# Shaping a nanobody against a fungal PH domain-containing protein

The target is a PH domain-containing protein from leotiomyceta: MFYNALIRTHHITSRKKVSALKRAADIHNCFVLLRSGGCPGIMYVEAKDQDAVESWVTVVRKLRYKDFQLATRPGPLHDENQTELRGQKQVPQTKMRDTRAGLSEVETVKEFGSLMEQRGVWKWWRKGMGYVG

The starting nanobody, numbered sequentially along its chain, is: EVQLVESGGGLVKPGGSLRLSCAASGFTSGILYDAWFRQAPGKEREFVSKIYWTGDIEYADSVKGRFTISRDNAKNSLYLQMNSLRAEDTAVYYCARGVLRDRKKAYIWGQGTLVTVSS

Predicted complex (target, then binder):
């Protein structure tokens, strides 16, 4: 079972802070995705252990990003693609989702959303962001 | 290994229509969007349209209202319906997939299909 959390900030622009988050992702064995360079800043974290997700979130809090919001608290990941058989993907779910630890960045909310959909957390993500779907 | 193969190009008169197809084979993770680009002789490759995995769509201003992008996930195929074609649409059209690979953005490209709009 995996665990995930969602964070919003005003921006994610500090290279020093991103480097710290990248190191923390490696240390705590988390997959991390950031939407950087624009407003809002968005952070998605996922790991096999809830303690790993919580530890990574704690590192974010200590970096004191402007307008930090824990939009969705650390909790169990529910794979929406596995529970919905309609619109089934052509490839096995495990091959669509890269679970390797590390930090990646995308520039737009639409790119972020594409990855959230492929990871089976599209509805969860939209709810956490406050979007209507 | 992922491969993209375009088809459907050809010669058409101004005002006519063509439908381009792009078949994807192999596995891809980290897909940001599928897209069409085009390159006319002597010009830089330019964006035509993209469709995000969520279904959100963007078009270049020059093709809005005339071109329609769509994707059939069951067939792993991307389409571009081109209506009201003009001479200025003459180009090699490329299918592309934007991906996040090894934590970096990259494109996977098809070989291209030629569209000629001529009287």
């Amino acid at each position: 079972m995996f665990y995930n959390a969602l964070i919003r900030t005003h921006h994610i622009t500090s290279r020093k802070k991103v480097s710290a988050l990248k190191r923390a992702a490696d240390i705590h064995n988390c997959f991390v995705l950031l939407r950087s360079g624009g407003c809002p800043g968005i952070m998605y974290v996922e790991a096999k252990d809830q303690d790993a997700v919580e530890s990574w979130v704690t590192v974010v809090r200590k970096l004191r990003y402007k307008d930090f919001q824990l939009a969705t608290r650390p909790g169990p990941l529910h794979d929406e693609n596995q529970t919905e058989l309609r619109g089934q993907k052509q490839v096995p779910q495990t091959k669509m989702r890269d679970t390797r630890a590390g930090l990646s960045e995308v520039e737009t909310v639409k790119e972020f959303g594409s990855l959230m959909e492929q990871r089976g957390v599209w509805k969860w993500w939209r709810k956490g962001m406050g979007y209507v779907g | 290994e992922v491969q993209l193969v375009e088809s459907g190009g050809g010669l058409v008169k101004p005002g006519g229509s063509l439908r381009l197809s792009c078949a994807a084979s192999g596995f891809t993770s980290g897909i940001l969007y599928d897209a069409w680009f085009r390159q006319a002789p002597g010009k830089e490759r330019e964006f035509v349209s993209k469709i995000y995995w969520t279904g959100d769509i963007e078009y270049a201003d020059s093709v809005k209202g005339r071109f329609t992008i769509s994707r059939d996930n069951a067939k792993n195929s991307l389409y571009l319906q081109m209506n009201s074609l003009r001479a200025e649409d003459t180009a090699v059209y490329y299918c592309a997939r934007g991906v996040l690979r090894d934590r970096k953005k990259a494109y996977i490209w098809g070989q291209g299909t030629l569209v000629t709009v001529s009287s």

Every structure and binding outcome here comes from prediction, and none has been measured.

## CDR2 and the helical face

The first variant is W53V, in the binder's CDR2 loop. W53 rests against the target's S114 and Q118, and its backbone hydrogen bonds to S114. The variant is a poorer predicted binder than the start. Valine keeps those contacts and even adds the target's E117, so no missing partner explains the result. Its small side chain may simply cover less of the helix than a ring does.

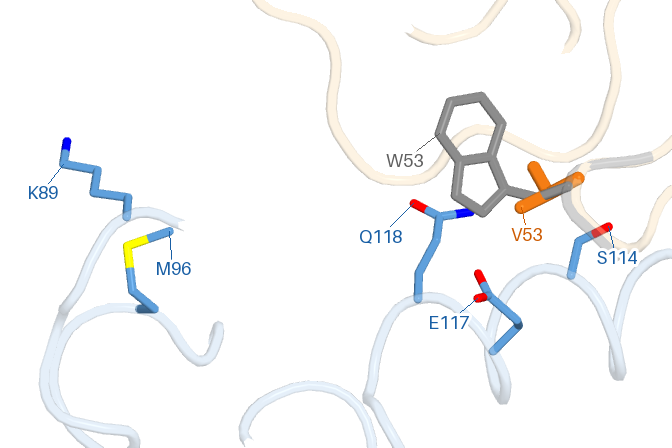
W53V near target K89, M96, S114, E117 and Q118, with the old side chain in gray, the new one in orange and target residues in blue. Only one of the repeated predictions is pictured each time, with dashes for its possible hydrogen bonds; the description keeps to bonds found in a majority of the models.

W53F puts a single ring in place of the same tryptophan, beside the target's S114 and Q118. The swap is predicted to be tolerated, with no real gain, so the start remains the running best. Phenylalanine touches the same residues that valine does, while the binder's F27 picks up the target's M96. The two variants together suggest that a broad aromatic surface is what counts here.

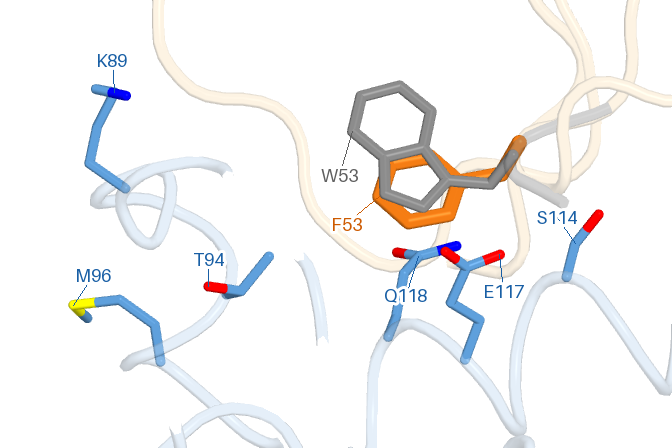
W53F with target K89, T94, M96, S114, E117 and Q118.

Further along CDR2, E58Y replaces a glutamate that forms a salt bridge with the target's K110. The result is a predicted loss. Tyrosine finds no lasting contact, and the binder's L100 also leaves the target's S104. The likely cost is the charge pair, which a neutral ring cannot reproduce.

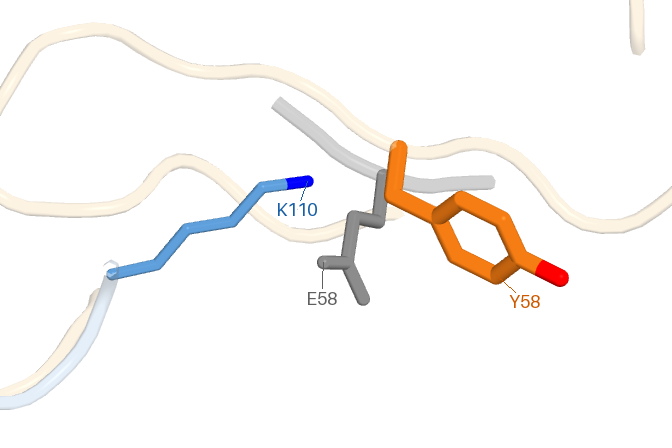
E58Y with target K110.

## CDR3 at the strand, CDR1 at the edge

L100I changes a CDR3 leucine that leans on S104, in a strand of the target. Predicted binding is about the same, and the swap is not carried forward. Isoleucine touches the target's V106 instead, apparently trading one small contact for another of similar worth.

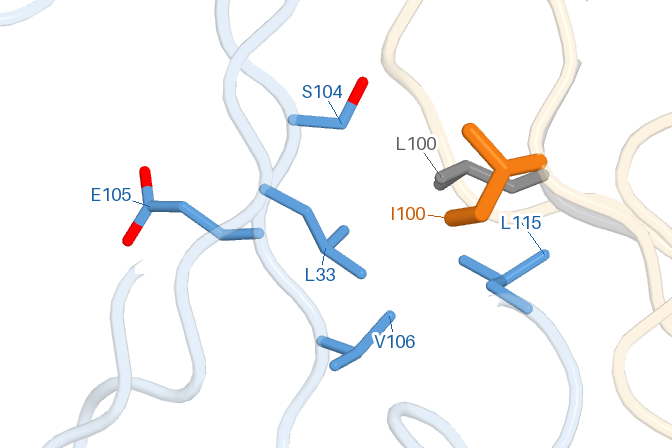
L100I with target L33, S104, E105, V106 and L115.

In CDR1, F27Y adds a hydroxyl to a ring that only grazes the target's K95. This is predicted to be neutral, so F27 stays. The tyrosine has no steady partner on the target, which suggests that the position is too peripheral for a small change to matter.

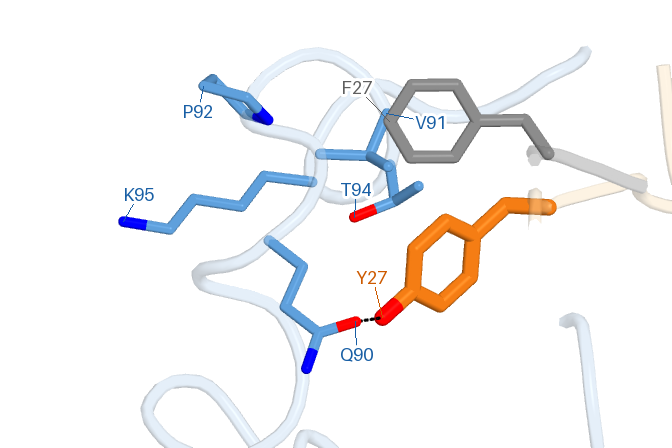
F27Y with target Q90, V91, P92, T94 and K95.

Back in CDR3, R103G removes an arginine that lies along the target's G102, L103 and S104 and hydrogen bonds to the backbone of A101. The variant is a better predicted binder and becomes the running best. G103 makes a backbone-to-backbone hydrogen bond with the target's E105, and the binder's L100 now reaches the target's V106 and L115. Glycine has no side chain and can adopt unusual backbone angles, which probably lets the loop settle against the strand.

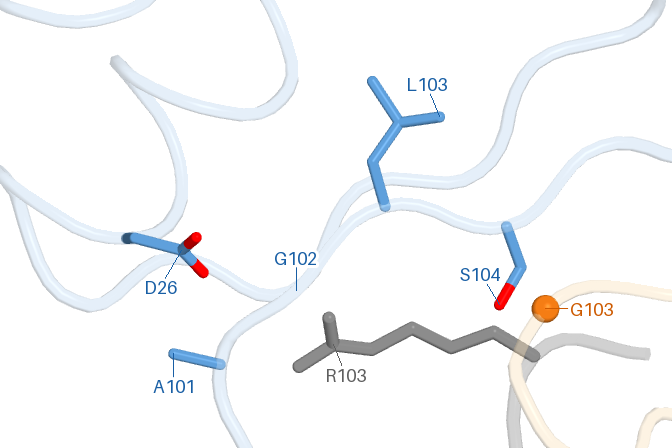
R103G with target D26, A101, G102, L103 and S104.

G103Y puts a large ring on that glycine, whose backbone pairs with the target's E105. The swap is predicted to diminish binding. The E105 bond disappears, and tyrosine instead touches the target's G102 and bonds to the backbone of A101, much as arginine did. A new backbone bond between the binder's T28 and the target's Q93 does not make up the difference. Bulk here seems to prevent pairing with the strand.

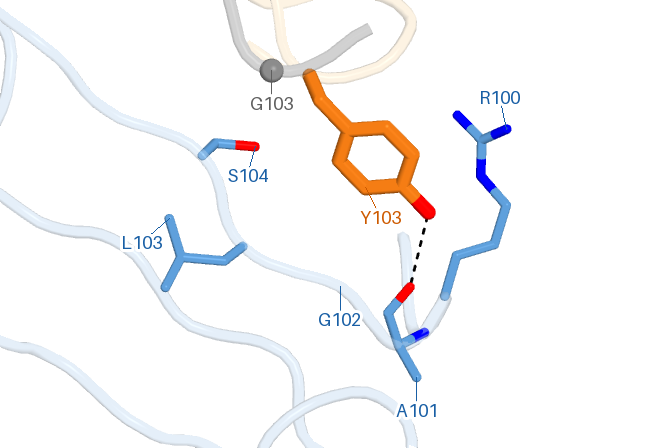
G103Y with target R100, A101, G102, L103 and S104.

## CDR1 beside the target's Q118

With G103 in place, I31E changes a CDR1 residue that meets the target's Q118 in two ways, through packing and through a backbone hydrogen bond. The predicted loss is large. Glutamate keeps the hydrogen bond but gives up the packing. A charged group, which is costly to pull out of water, may be ill suited to the space that isoleucine fills.

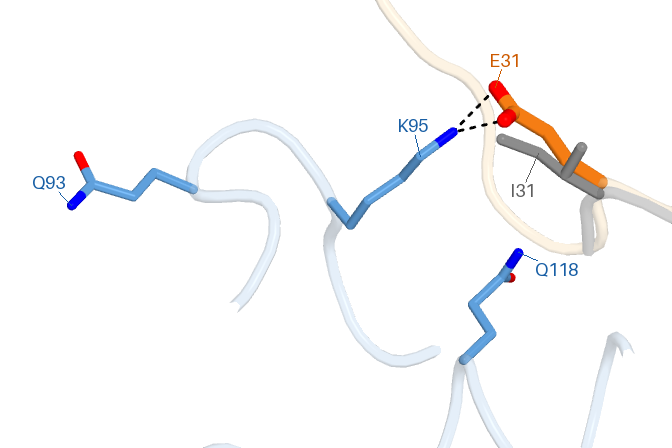
I31E with target Q93, K95 and Q118.

I31D tries a shorter acid in place of the isoleucine lying against the target's Q118. It too is a poorer predicted binder, though by less than the glutamate variant. Again only the backbone bond survives, and the binder's L100 loses the target's V106 and L115. The contacts do not explain why aspartate costs less.

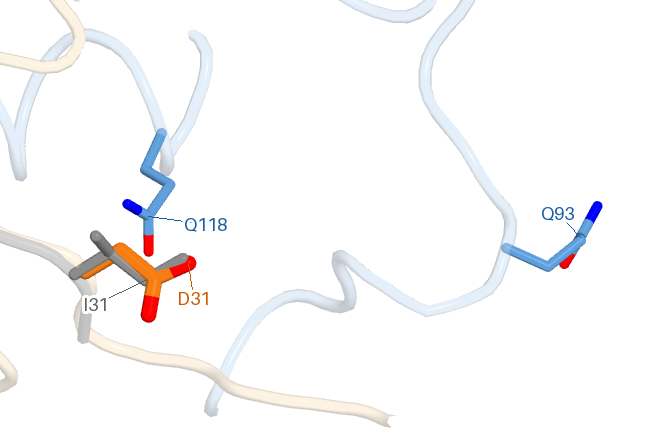
I31D with target Q93 and Q118.

Next, I31H exchanges the same isoleucine, the neighbor of the target's Q118, for a polar ring. This is predicted to be severely damaging. No reliable bound arrangement emerges, so there are no new contacts to interpret. Histidine is often uncharged, which hints that the trouble at this position goes beyond negative charge.

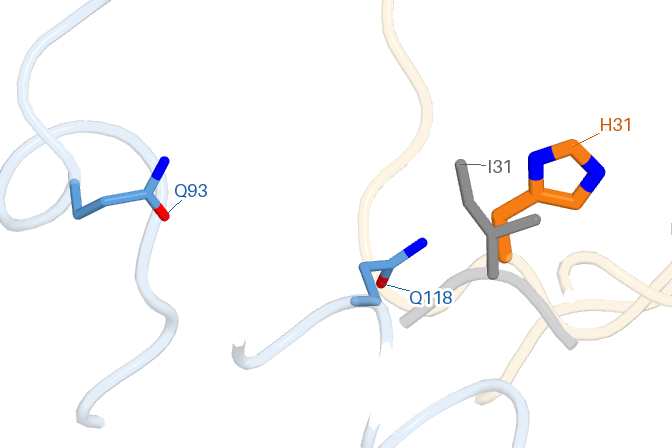
I31H with target Q93 and Q118.

I31R offers the target's Q118 a long, positive side chain in place of isoleucine. Predicted binding falls, and I31 stays in the running best. Arginine preserves both the backbone bond and the packing, but the binder's W53 loses its contact with Q118, and L100 slips off the target's V106 and L115. All four replacements are polar or charged, so a compact hydrophobic residue may be what best seats this loop.

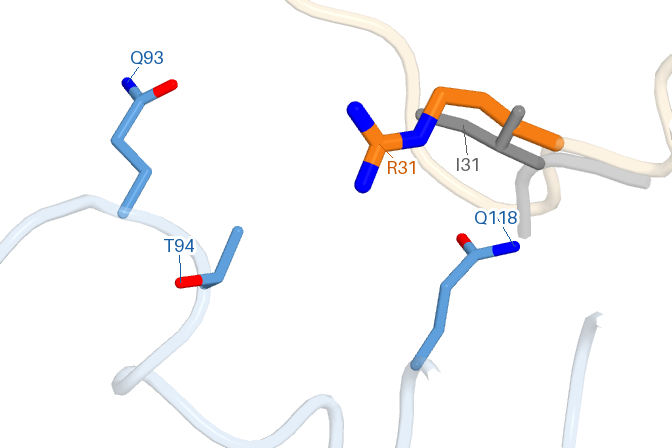
I31R with target Q93, T94 and Q118.

## Packing across strand and helix

L100I returns, now alongside G103, where the leucine touches the target's V106 and L115. This time the swap is predicted to be advantageous, and it joins the running best. Isoleucine touches only V106, so the contacts alone do not account for the gain. Its branched shape may fit better once the loop pairs with the strand. A swap that is neutral in one setting can matter after a nearby residue changes.

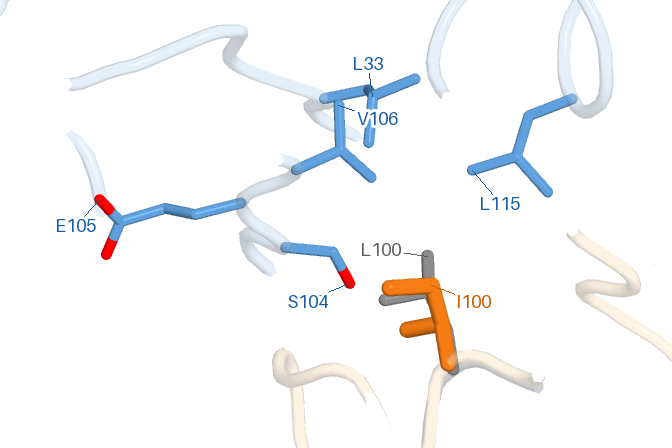
L100I in the G103 design, with target L33, S104, E105, V106 and L115.

In CDR2, T54F enlarges a threonine that nestles against the target's G113 and W122. The outcome is a predicted loss. Phenylalanine keeps both partners and adds the target's K110, S114 and E117, while the binder's D56 gains a salt bridge to K110. More contacts need not mean a better fit, and the ring may crowd a spot where the loop runs close to the helix.

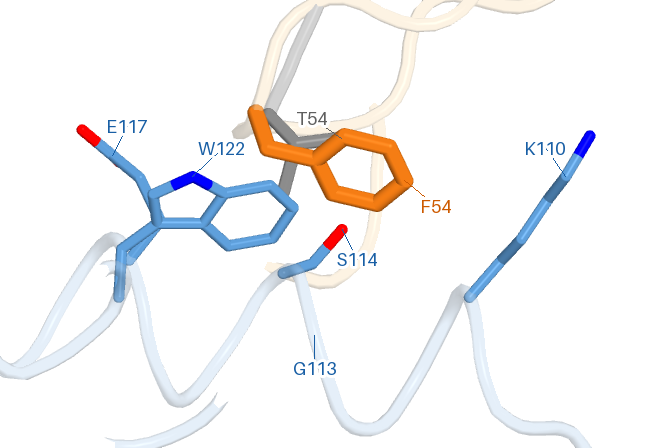
T54F with target K110, G113, S114, E117 and W122.

## Around the target's charged residues

G30R gives a side chain to a CDR1 glycine whose only contact is a backbone hydrogen bond to the target's Q118. The swap is predicted to boost binding and is carried forward. Arginine keeps that bond, lies against the target's F31, forms a salt bridge with its D98 and hydrogen bonds to the backbone of its R100. These additions appear to outweigh any repulsion from the target's nearby R119.

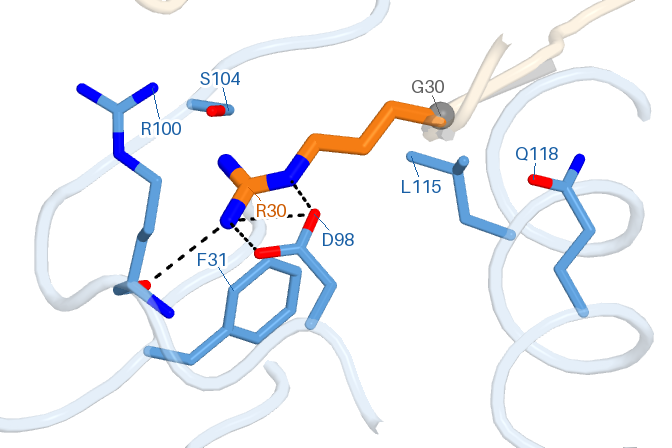
G30R with target F31, D98, R100, S104, L115 and Q118.

K105R exchanges one positive residue for another in CDR3, where the lysine forms a salt bridge with the target's E111. The change is predicted to be tolerated without benefit, so lysine stays. Arginine makes no steady contact, and the binder's I100 loses the target's V106. The salt bridge may contribute little, although the contacts leave it unclear why neither loss registers.

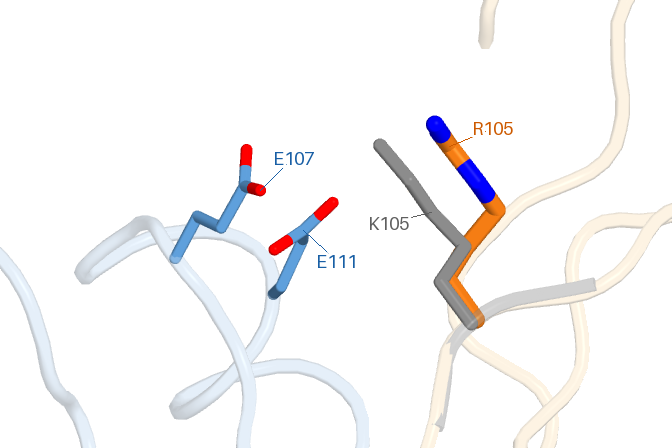
K105R with target E107 and E111.

Y52Q replaces a CDR2 tyrosine that lies against the target's K110 and E111. The variant is a far poorer predicted binder, and it cannot be placed on the target with any confidence. Lysine and glutamate both have hydrocarbon stems beneath their charged tips. The tyrosine ring probably gives those stems a flat surface that flexible, polar glutamine cannot supply.

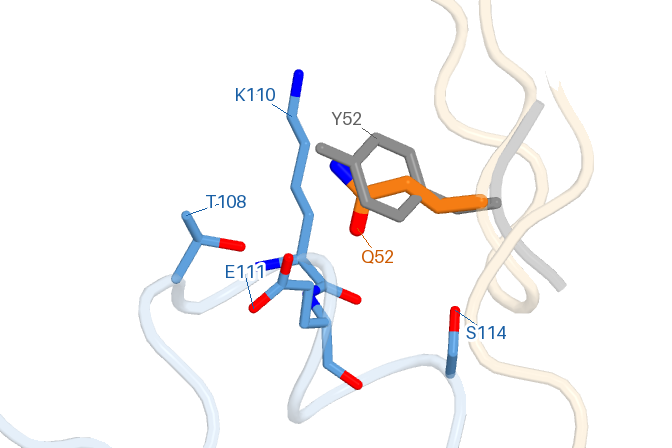
Y52Q laid onto the earlier design's pose, with target T108, K110, E111 and S114.

## The CDR3 backbone

G103T adds a small, branched side chain where the binder's backbone bonds to that of the target's E105. A large predicted loss follows. The binder shifts on the target, threonine has no stable contact, and the binder's I100 comes away from the target's V106. Arginine, tyrosine and threonine all trail glycine here, which suggests that the loop needs glycine's small size, its flexibility or both.

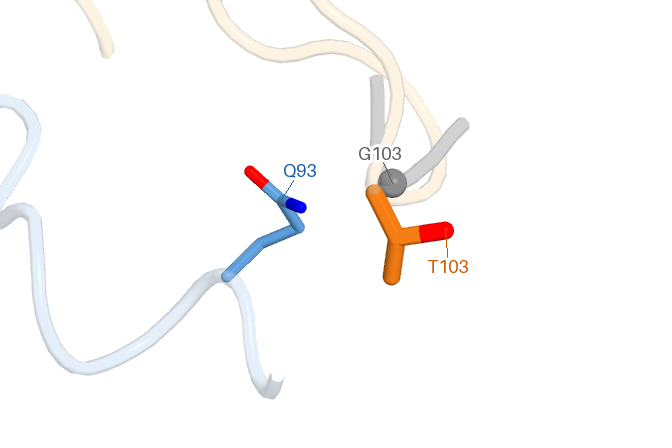
G103T with target Q93, the old binder laid onto the new pose.

## The interface as a whole

The best design overall carries G30R+L100I+R103G and is a far better predicted binder than the start, with a confidently modelled interface. Its sequence is: EVQLVESGGGLVKPGGSLRLSCAASGFTSRILYDAWFRQAPGKEREFVSKIYWTGDIEYADSVKGRFTISRDNAKNSLYLQMNSLRAEDTAVYYCARGVIRDGKKAYIWGQGTLVTVSS

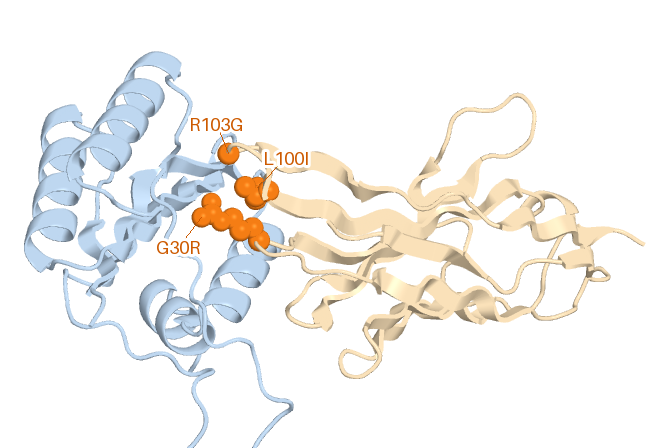
The final complex, with the target in pale blue, the binder in pale orange and the side chains that differ from the start as orange spheres.

On the target's helical face, the predictions favor aromatic residues in CDR2: tyrosine at binder position 52, and tryptophan or phenylalanine at 53. They prefer a small threonine to a bulky ring at 54, and a glutamate at 58 to pair with the target's K110. Binder position 105 accepts lysine or arginine.

In CDR1, they favor arginine at 30, which reaches the target's F31 and D98. Isoleucine is preferred at 31, even though only its backbone bond to the target's Q118 persists in the final model. The binder's L32 touches the target's E111, S114 and L115, but no variant tests it. Along the target's strand, the favored pair is glycine at binder position 103, for the backbone bond to E105, with isoleucine at 100 against V106.

The changes to avoid, by these predictions, are polar or charged residues at binder position 31, a side chain at 103, a large ring at 54, and the loss of the rings at 52 and 53 or of the acid at 58.